User: The target is a flavodoxin-like fold domain-containing protein from Campylobacterales.

Target sequence: MKKKTLIIMAHSNPNDSKINKRIKHTLENEEDIVYKDIKSLYQDYNFDVKKEQEDLLNAEKIIFQFPLYWWTAPAILKQWMDDIYTYGFAFTYDDKGAWKALNLQNKEFQMIVTIGGSEEDYKNMKVEVKDCLSSYSITASALGMKELDPYLLYGVDTHKYTNEQLDDIMIEVKEHIL

Starting minibinder: NSAFPFFQYQAENYSEGELLEEVERLYRKAARLRRLAREMEARGRNDAAARLQRRANRLVAKARYYAEFYLQKAEEE

Backbone model:
Amino acid sequence: MKKKTLIIMAHSNPNDSKINKRIKHTLENEEDIVYKDIKSLYQDYNFDVKKEQEDLLNAEKIIFQFPLYWWTAPAILKQWMDDIYTYGFAFTYDDKGAWKALNLQNKEFQMIVTIGGSEEDYKNMKVEVKDCLSSYSITASALGMKELDPYLLYGVDTHKYTNEQLDDIMIEVKEHIL
Amino acid sequence: NSAFPFFQYQAENYSEGELLEEVERLYRKAARLRRLAREMEARGRNDAAARLQRRANRLVAKARYYAEFYLQKAEEE
Repeated sequence: MKKKTLIIMAHSNPNDSKINKRIKHTLENEEDIVYKDIKSLYQDYNFDVKKEQEDLLNAEKIIFQFPLYWWTAPAILKQWMDDIYTYGFAFTYDDKGAWKALNLQNKEFQMIVTIGGSEEDYKNMKVEVKDCLSSYSITASALGMKELDPYLLYGVDTHKYTNEQLDDIMIEVKEHIL
Repeated sequence: NSAFPFFQYQAENYSEGELLEEVERLYRKAARLRRLAREMEARGRNDAAARLQRRANRLVAKARYYAEFYLQKAEEE
């Protein structure tokens, strides 16, 4: 049984959107997926908090999809998290002041991340992409979510993928998340 | 590979019963990915086959970590 899935896609410029738009095109019509391109929906960063929180409540699985720039997600995703993951919705404190996860508990969380540099570039830099993603994983954990392995696609700026290779990648992405 | 600290964050939100169910799920998914990798290889799609096999191997590693985490958690009780 496929889980009701909410995908939050964030991008910051047209040059990094070709592969992420291909992923959008592949996934947006899938059964049980609500696909939200938040840059397109909220060009002014004025989020409809109630609508976003309703979509989160209805979902069993949350996916963040984004290109990795400066070793983090585009700024709009951070702003979305700050504005949507609010006190009284995503978390609260108990009578003793201890942190308590709320409405996002037990939901699955997963990331789809496109990365400009190659795997070899990251190996030479001695940088792990998963370390770059740790703040999102920590946030998901603090909110009581069960994180699944990310889909990482390296080399989107250093390799020219053929249409056939992109078709293979779309199959892999679907198998990864569905 | 330093993937194991990342698995700790993911494991902390599972109950013991949920961990065992997740271990089984991870092994089933890894097997499915390995079948797909063989199908891709048969079609000459060797890059796709290699990516699928590496992902399957990572799922097996995660399943092993979750199984060890379960045993450690059970001993603490």

All structures and effects on binding here are predictions, not measurements.

In the binder's first helix, N13 hydrogen-bonds to the backbone of target S141 and M145 and rests against G144. What does N13→P do?

Advisor: It is predicted to be neutral, so the starting design remains the template, the best design so far. Proline makes no lasting contact, but the binder shifts and its F7 meets target W99 and A142, perhaps compensating.

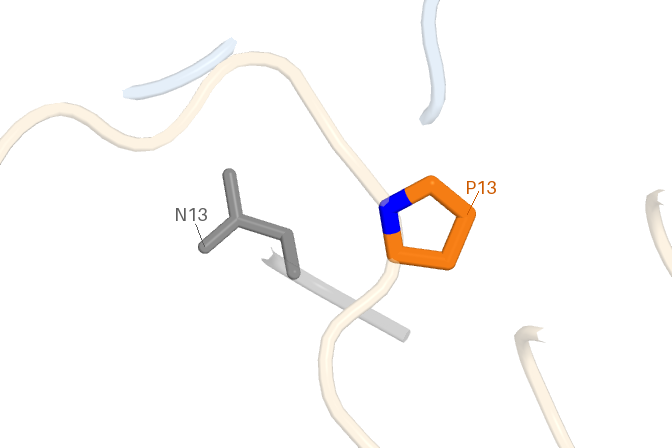
N13→P, with the old binder overlaid on the new pose; old side chains are gray, new ones orange and target residues blue, though none is near enough here. The close-ups each come from a single predicted structure, whose polar contacts are dashed; a bond that most other predictions lack is treated as absent in the text.

User: L36, in binder helix 2, lies against target E175. What about L36→F?

Advisor: The change is predicted to be deleterious and is dropped. No reliable pose emerges, so the cause is unclear.

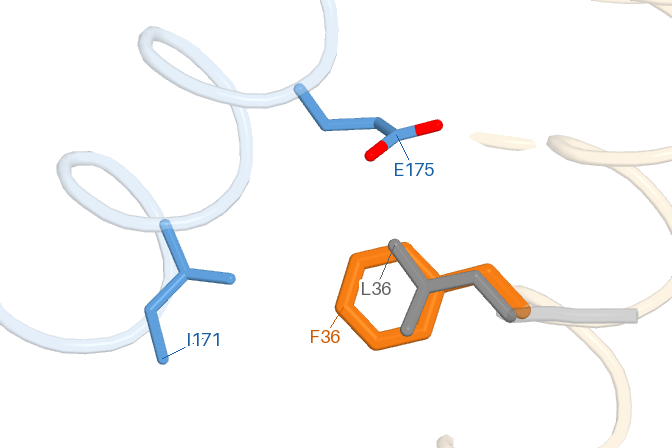
L36→F beside target I171 and E175.

User: Y66, in binder helix 3, only grazes target E147. And Y66→A?

Advisor: The prediction is neutral, and the template stays. Alanine has no stable contact, and the ring probably contributed little.

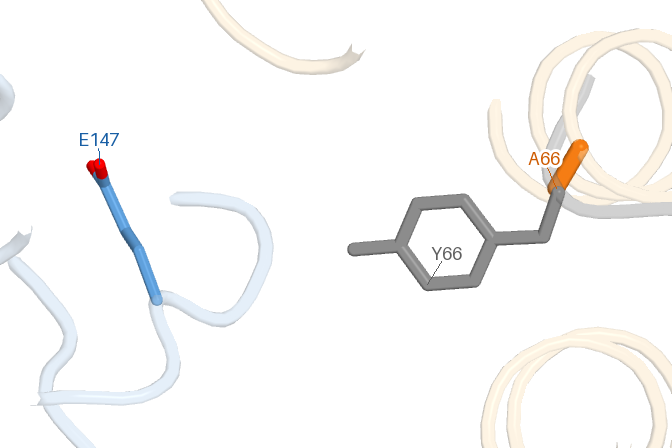
Y66→A beside target E147.

User: R32, in binder helix 2, forms a salt bridge with target E175. How does R32→I fare?

Advisor: This step is predicted to be deleterious and is discarded. The pose is uncertain, but isoleucine plausibly leaves the carboxylate without a polar partner.

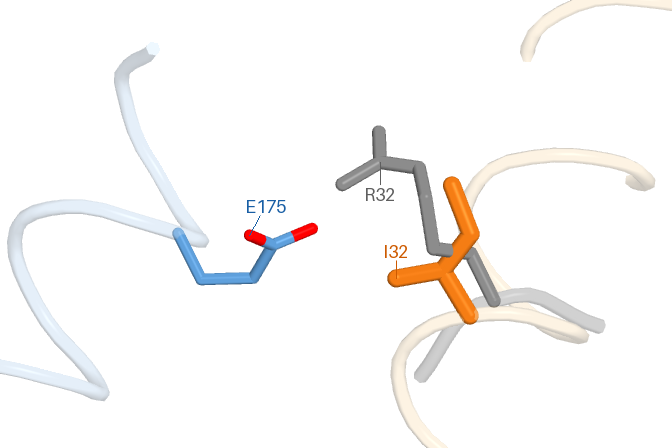
R32→I beside target E175.

User: Binder loop residue Y14 leans on target K146. What happens with Y14→F?

Advisor: A neutral effect is predicted, leaving the template as it is. Phenylalanine keeps that contact, suggesting the hydroxyl is dispensable.

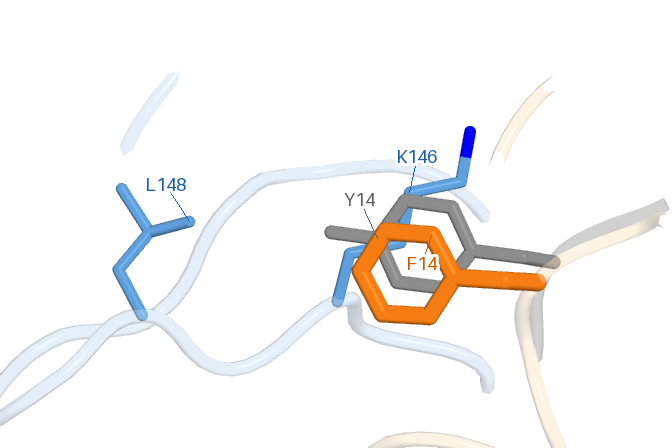
Y14→F with target K146 and L148.

User: Y9, in binder helix 1, packs against target I138. What of Y9→N?

Advisor: It is predicted to be neutral and is not kept. Asparagine loses steady contact, while binder F6 picks up target A142. In this pose, the tyrosine seems to add little.

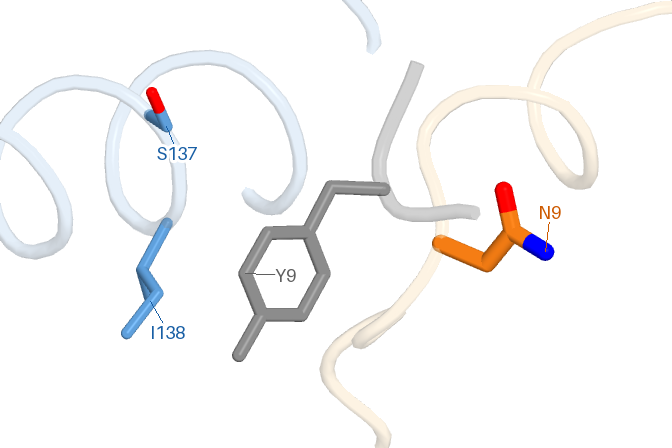
Y9→N with target S137 and I138.

User: Near the binder's N-terminus, S2 brushes target E128. And S2→I?

Advisor: Neutral is the prediction, so the template stands. Isoleucine finds no lasting partner.

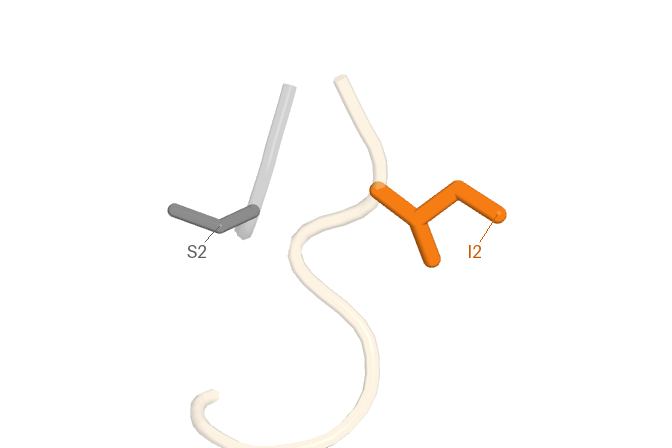
S2→I, with the old binder overlaid on the new pose and no target residue in range.

User: R58, in binder helix 3, packs against target D149 and forms a salt bridge with it. What does R58→Y do?

Advisor: The change is predicted to be strongly beneficial, and this design becomes the template. Tyrosine lies against D149 and hydrogen-bonds to it. Binder Y9 also leaves target I138 to hydrogen-bond with E147 and the S137 backbone. The stiffer ring may preserve a polar contact while helping helix 1 settle.

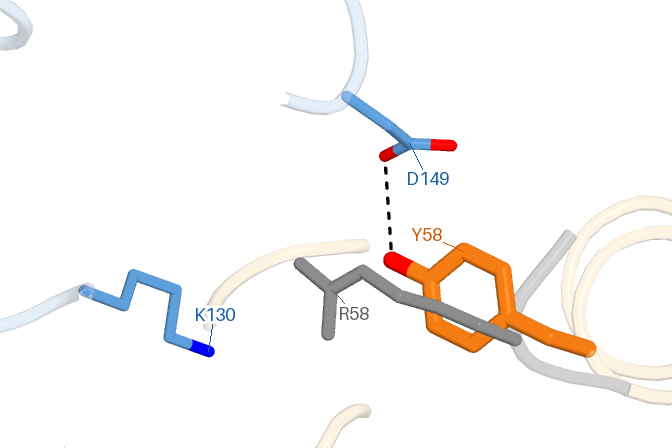
R58→Y with target K130 and D149.

User: Binder S2 now skims target K130. How about S2→E?

Advisor: That is predicted to be neutral and is left out. Glutamate forms no steady pair with the lysine, perhaps because the terminus is mobile.

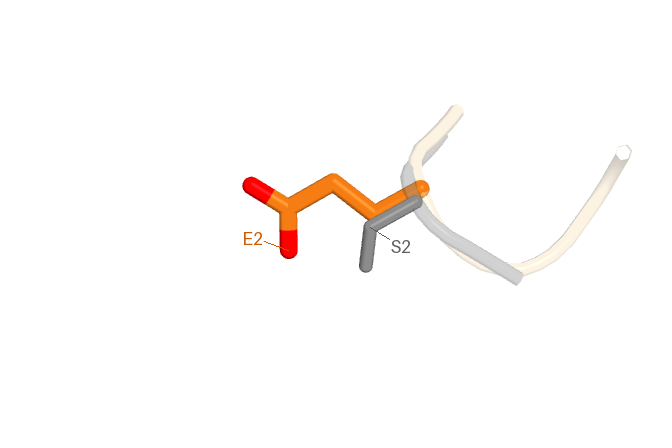
S2→E, with no target residue close enough to show.

User: Binder Y9 now rests on target E147 and hydrogen-bonds to it and to the S137 backbone. What happens with Y9→W?

Advisor: A strongly deleterious effect is predicted, so tyrosine stays. Tryptophan touches S137 but makes neither hydrogen bond. The hydroxyl's reach probably matters in the pose adopted since R58→Y.

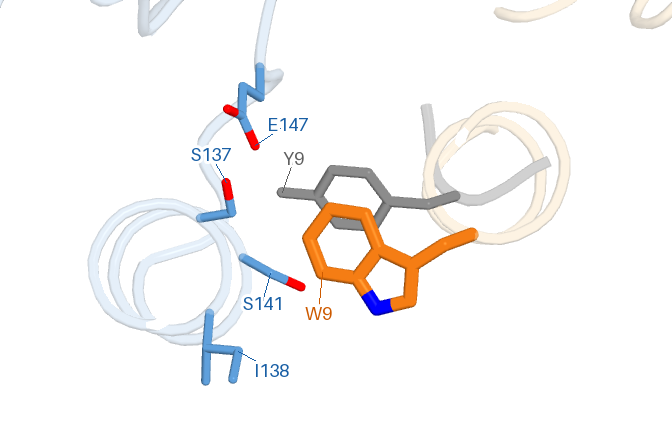
Y9→W among target S137, I138, S141 and E147.

User: In this template, binder L36 sits against target I171. And L36→W?

Advisor: The step is predicted to be neutral and is not adopted. Tryptophan spreads over I171, E172 and E175, but binder E18 loses its salt bridge to target K146, so gains and losses may cancel. Since this larger ring fits, bulk alone hardly explains the phenylalanine result on the earlier template.

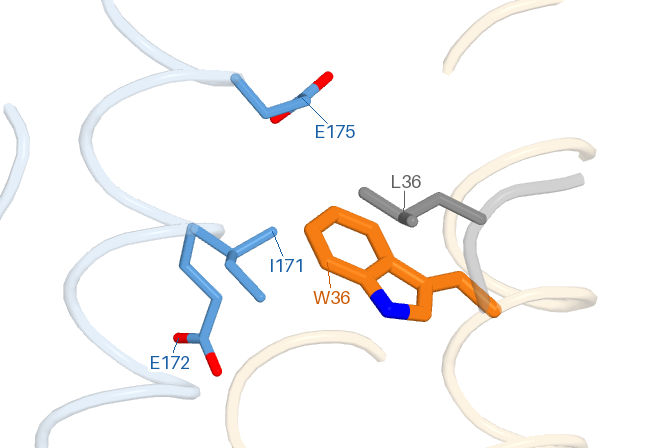
L36→W with target I171, E172 and E175.

User: Binder Y14 still lies against target K146. What about Y14→W?

Advisor: It is predicted to be strongly deleterious and is rejected. Tryptophan holds no steady contact, the binder shifts, and its R25 ends up near the like-charged target K146. The site may accommodate a single ring but not a fused one.

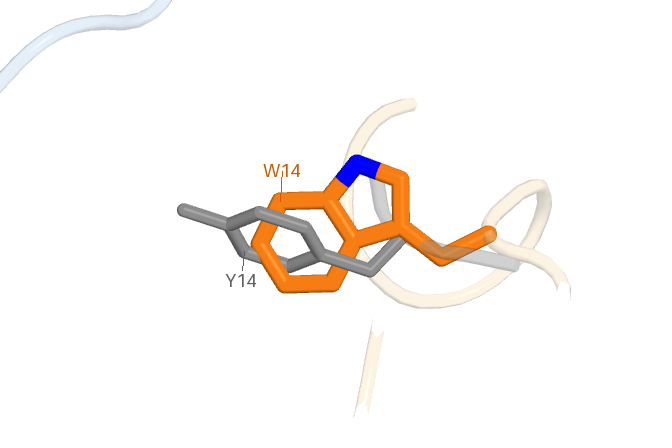
Y14→W, with the old binder overlaid on the new pose and no target residue in range.

User: Binder R32 both packs against target E175 and pairs with its charge. How does R32→H fare?

Advisor: This change is predicted to be beneficial and joins R58→Y in the template. Histidine packs against E175 and hydrogen-bonds to it, while binder K29 takes up a salt bridge to the same glutamate. Unlike isoleucine, histidine remains a polar partner, and its shorter side chain may make room for the lysine.

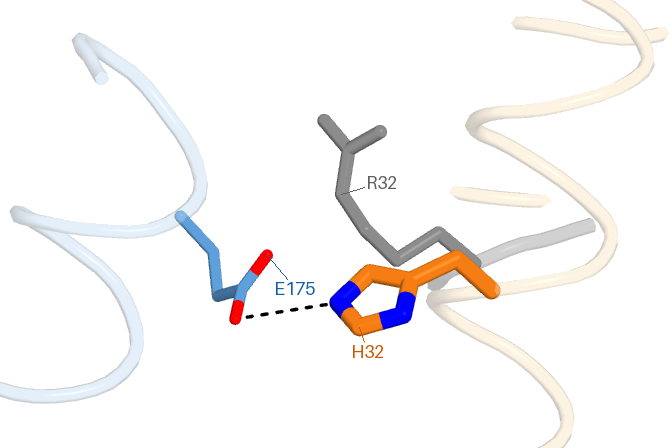
R32→H beside target E175.

User: Binder Y9 retains its contacts with target E147 and the S137 backbone. What does Y9→W do on this template?

Advisor: The prediction is deleterious, and the template is unchanged. Tryptophan hydrogen-bonds to E147 and contacts S137, I138 and S141, but lacks the bond to the S137 backbone. The extra packing apparently cannot replace it.

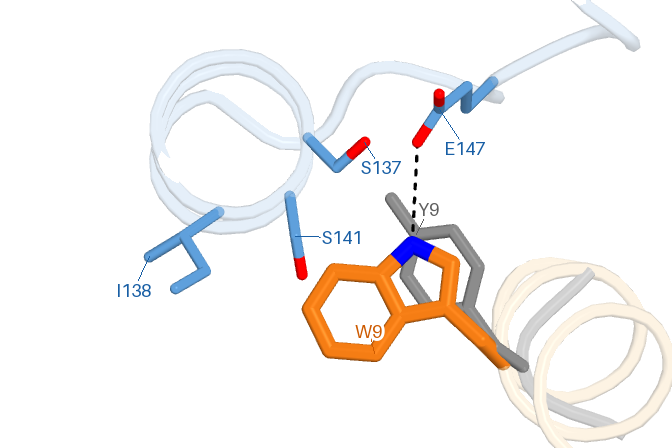
Y9→W with target S137, I138, S141 and E147.

User: E77, at the binder's C-terminus, has no regular contact with the target. And E77→Q?

Advisor: It is predicted to be neutral and is not carried forward. Glutamine makes no steady contact either, so the charge here probably matters little.

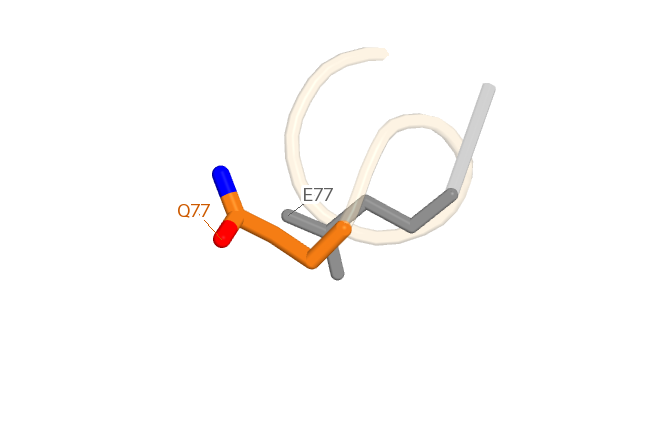
E77→Q, with no target residue near enough to draw.

User: Binder N13 now rests against target K146. What happens with N13→P here?

Advisor: The change is predicted to be strongly deleterious, so asparagine stays. Proline still touches K146, but binder F6 leaves target E147 and P150, and binder Y9 loses its bond to the S137 backbone. Proline may distort helix 1, which would cost more now that the helix makes contacts absent from the starting design.

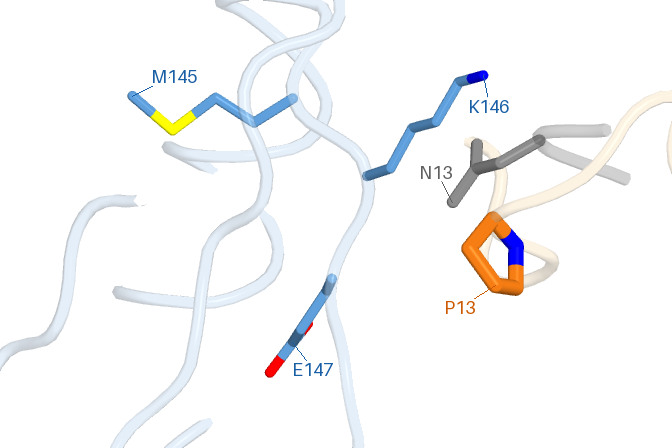
N13→P with target M145, K146 and E147.

User: Q10, in binder helix 1, hydrogen-bonds to target D149 and the E147 backbone. What about Q10→H?

Advisor: A strongly deleterious result is predicted, and the template is kept. Histidine holds the backbone bond but loses D149. Binder F6 also leaves target E147 and P150, and binder Y9 releases the S137 backbone. Glutamine's flexible amide probably bridges its partners in a way the ring cannot.

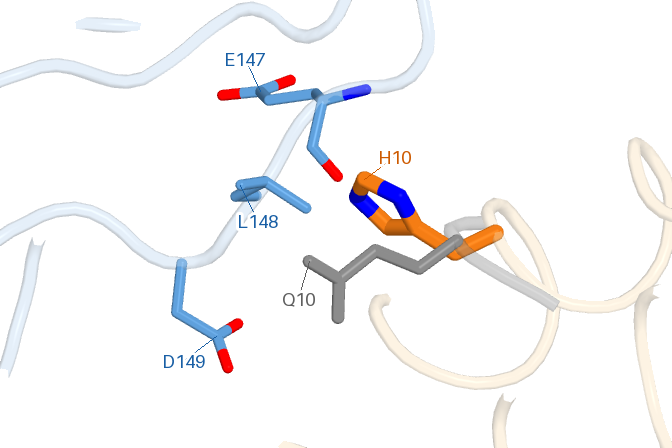
Q10→H with target E147, L148 and D149.

User: Which design comes out best, and what does this target want?

Advisor: The best carries R58→Y and R32→H. It is predicted to bind far better than the start, with a confidently modelled interface.

Final binder: NSAFPFFQYQAENYSEGELLEEVERLYRKAAHLRRLAREMEARGRNDAAARLQRRANYLVAKARYYAEFYLQKAEEE

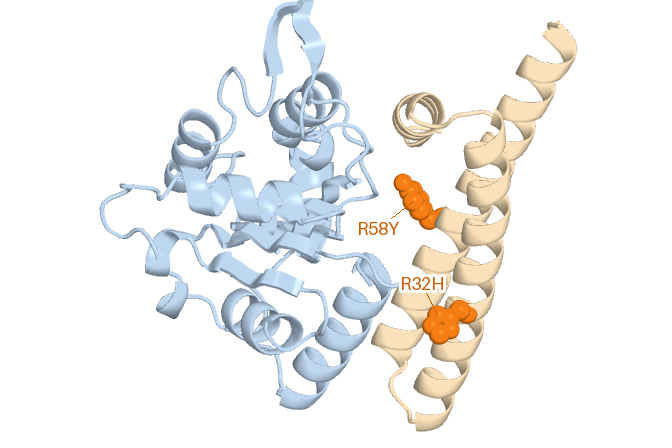
The final complex, with the target pale blue, the binder pale orange and the changed side chains as orange spheres.

The predictions favor well-placed polar partners for a largely acidic surface. Around the target's K146–P150 loop, they favor tyrosine at binder position 58 and glutamine at 10 for hydrogen bonds to D149, and tyrosine at 9 to link E147 with the S137 backbone. Binder F6 adds packing, R55 and K62 pair with target D149, and binder E18 pairs with target K146.

Along the target's C-terminal helix, they favor histidine at binder position 32, with K29 beside it, to engage target E175. Binder R45 pairs with target E164 and D168, and binder R51 with target E172, while the binder's L33, L36, M40, A48 and L52 supply packing. Most of these supporting positions are untested.

The predictions argue against isoleucine at binder position 32 and phenylalanine at 36, and, once Y58 is present, against tryptophan at 9 or 14, histidine at 10 and proline at 13. The changes tried at the binder's termini and at position 66 make little predicted difference.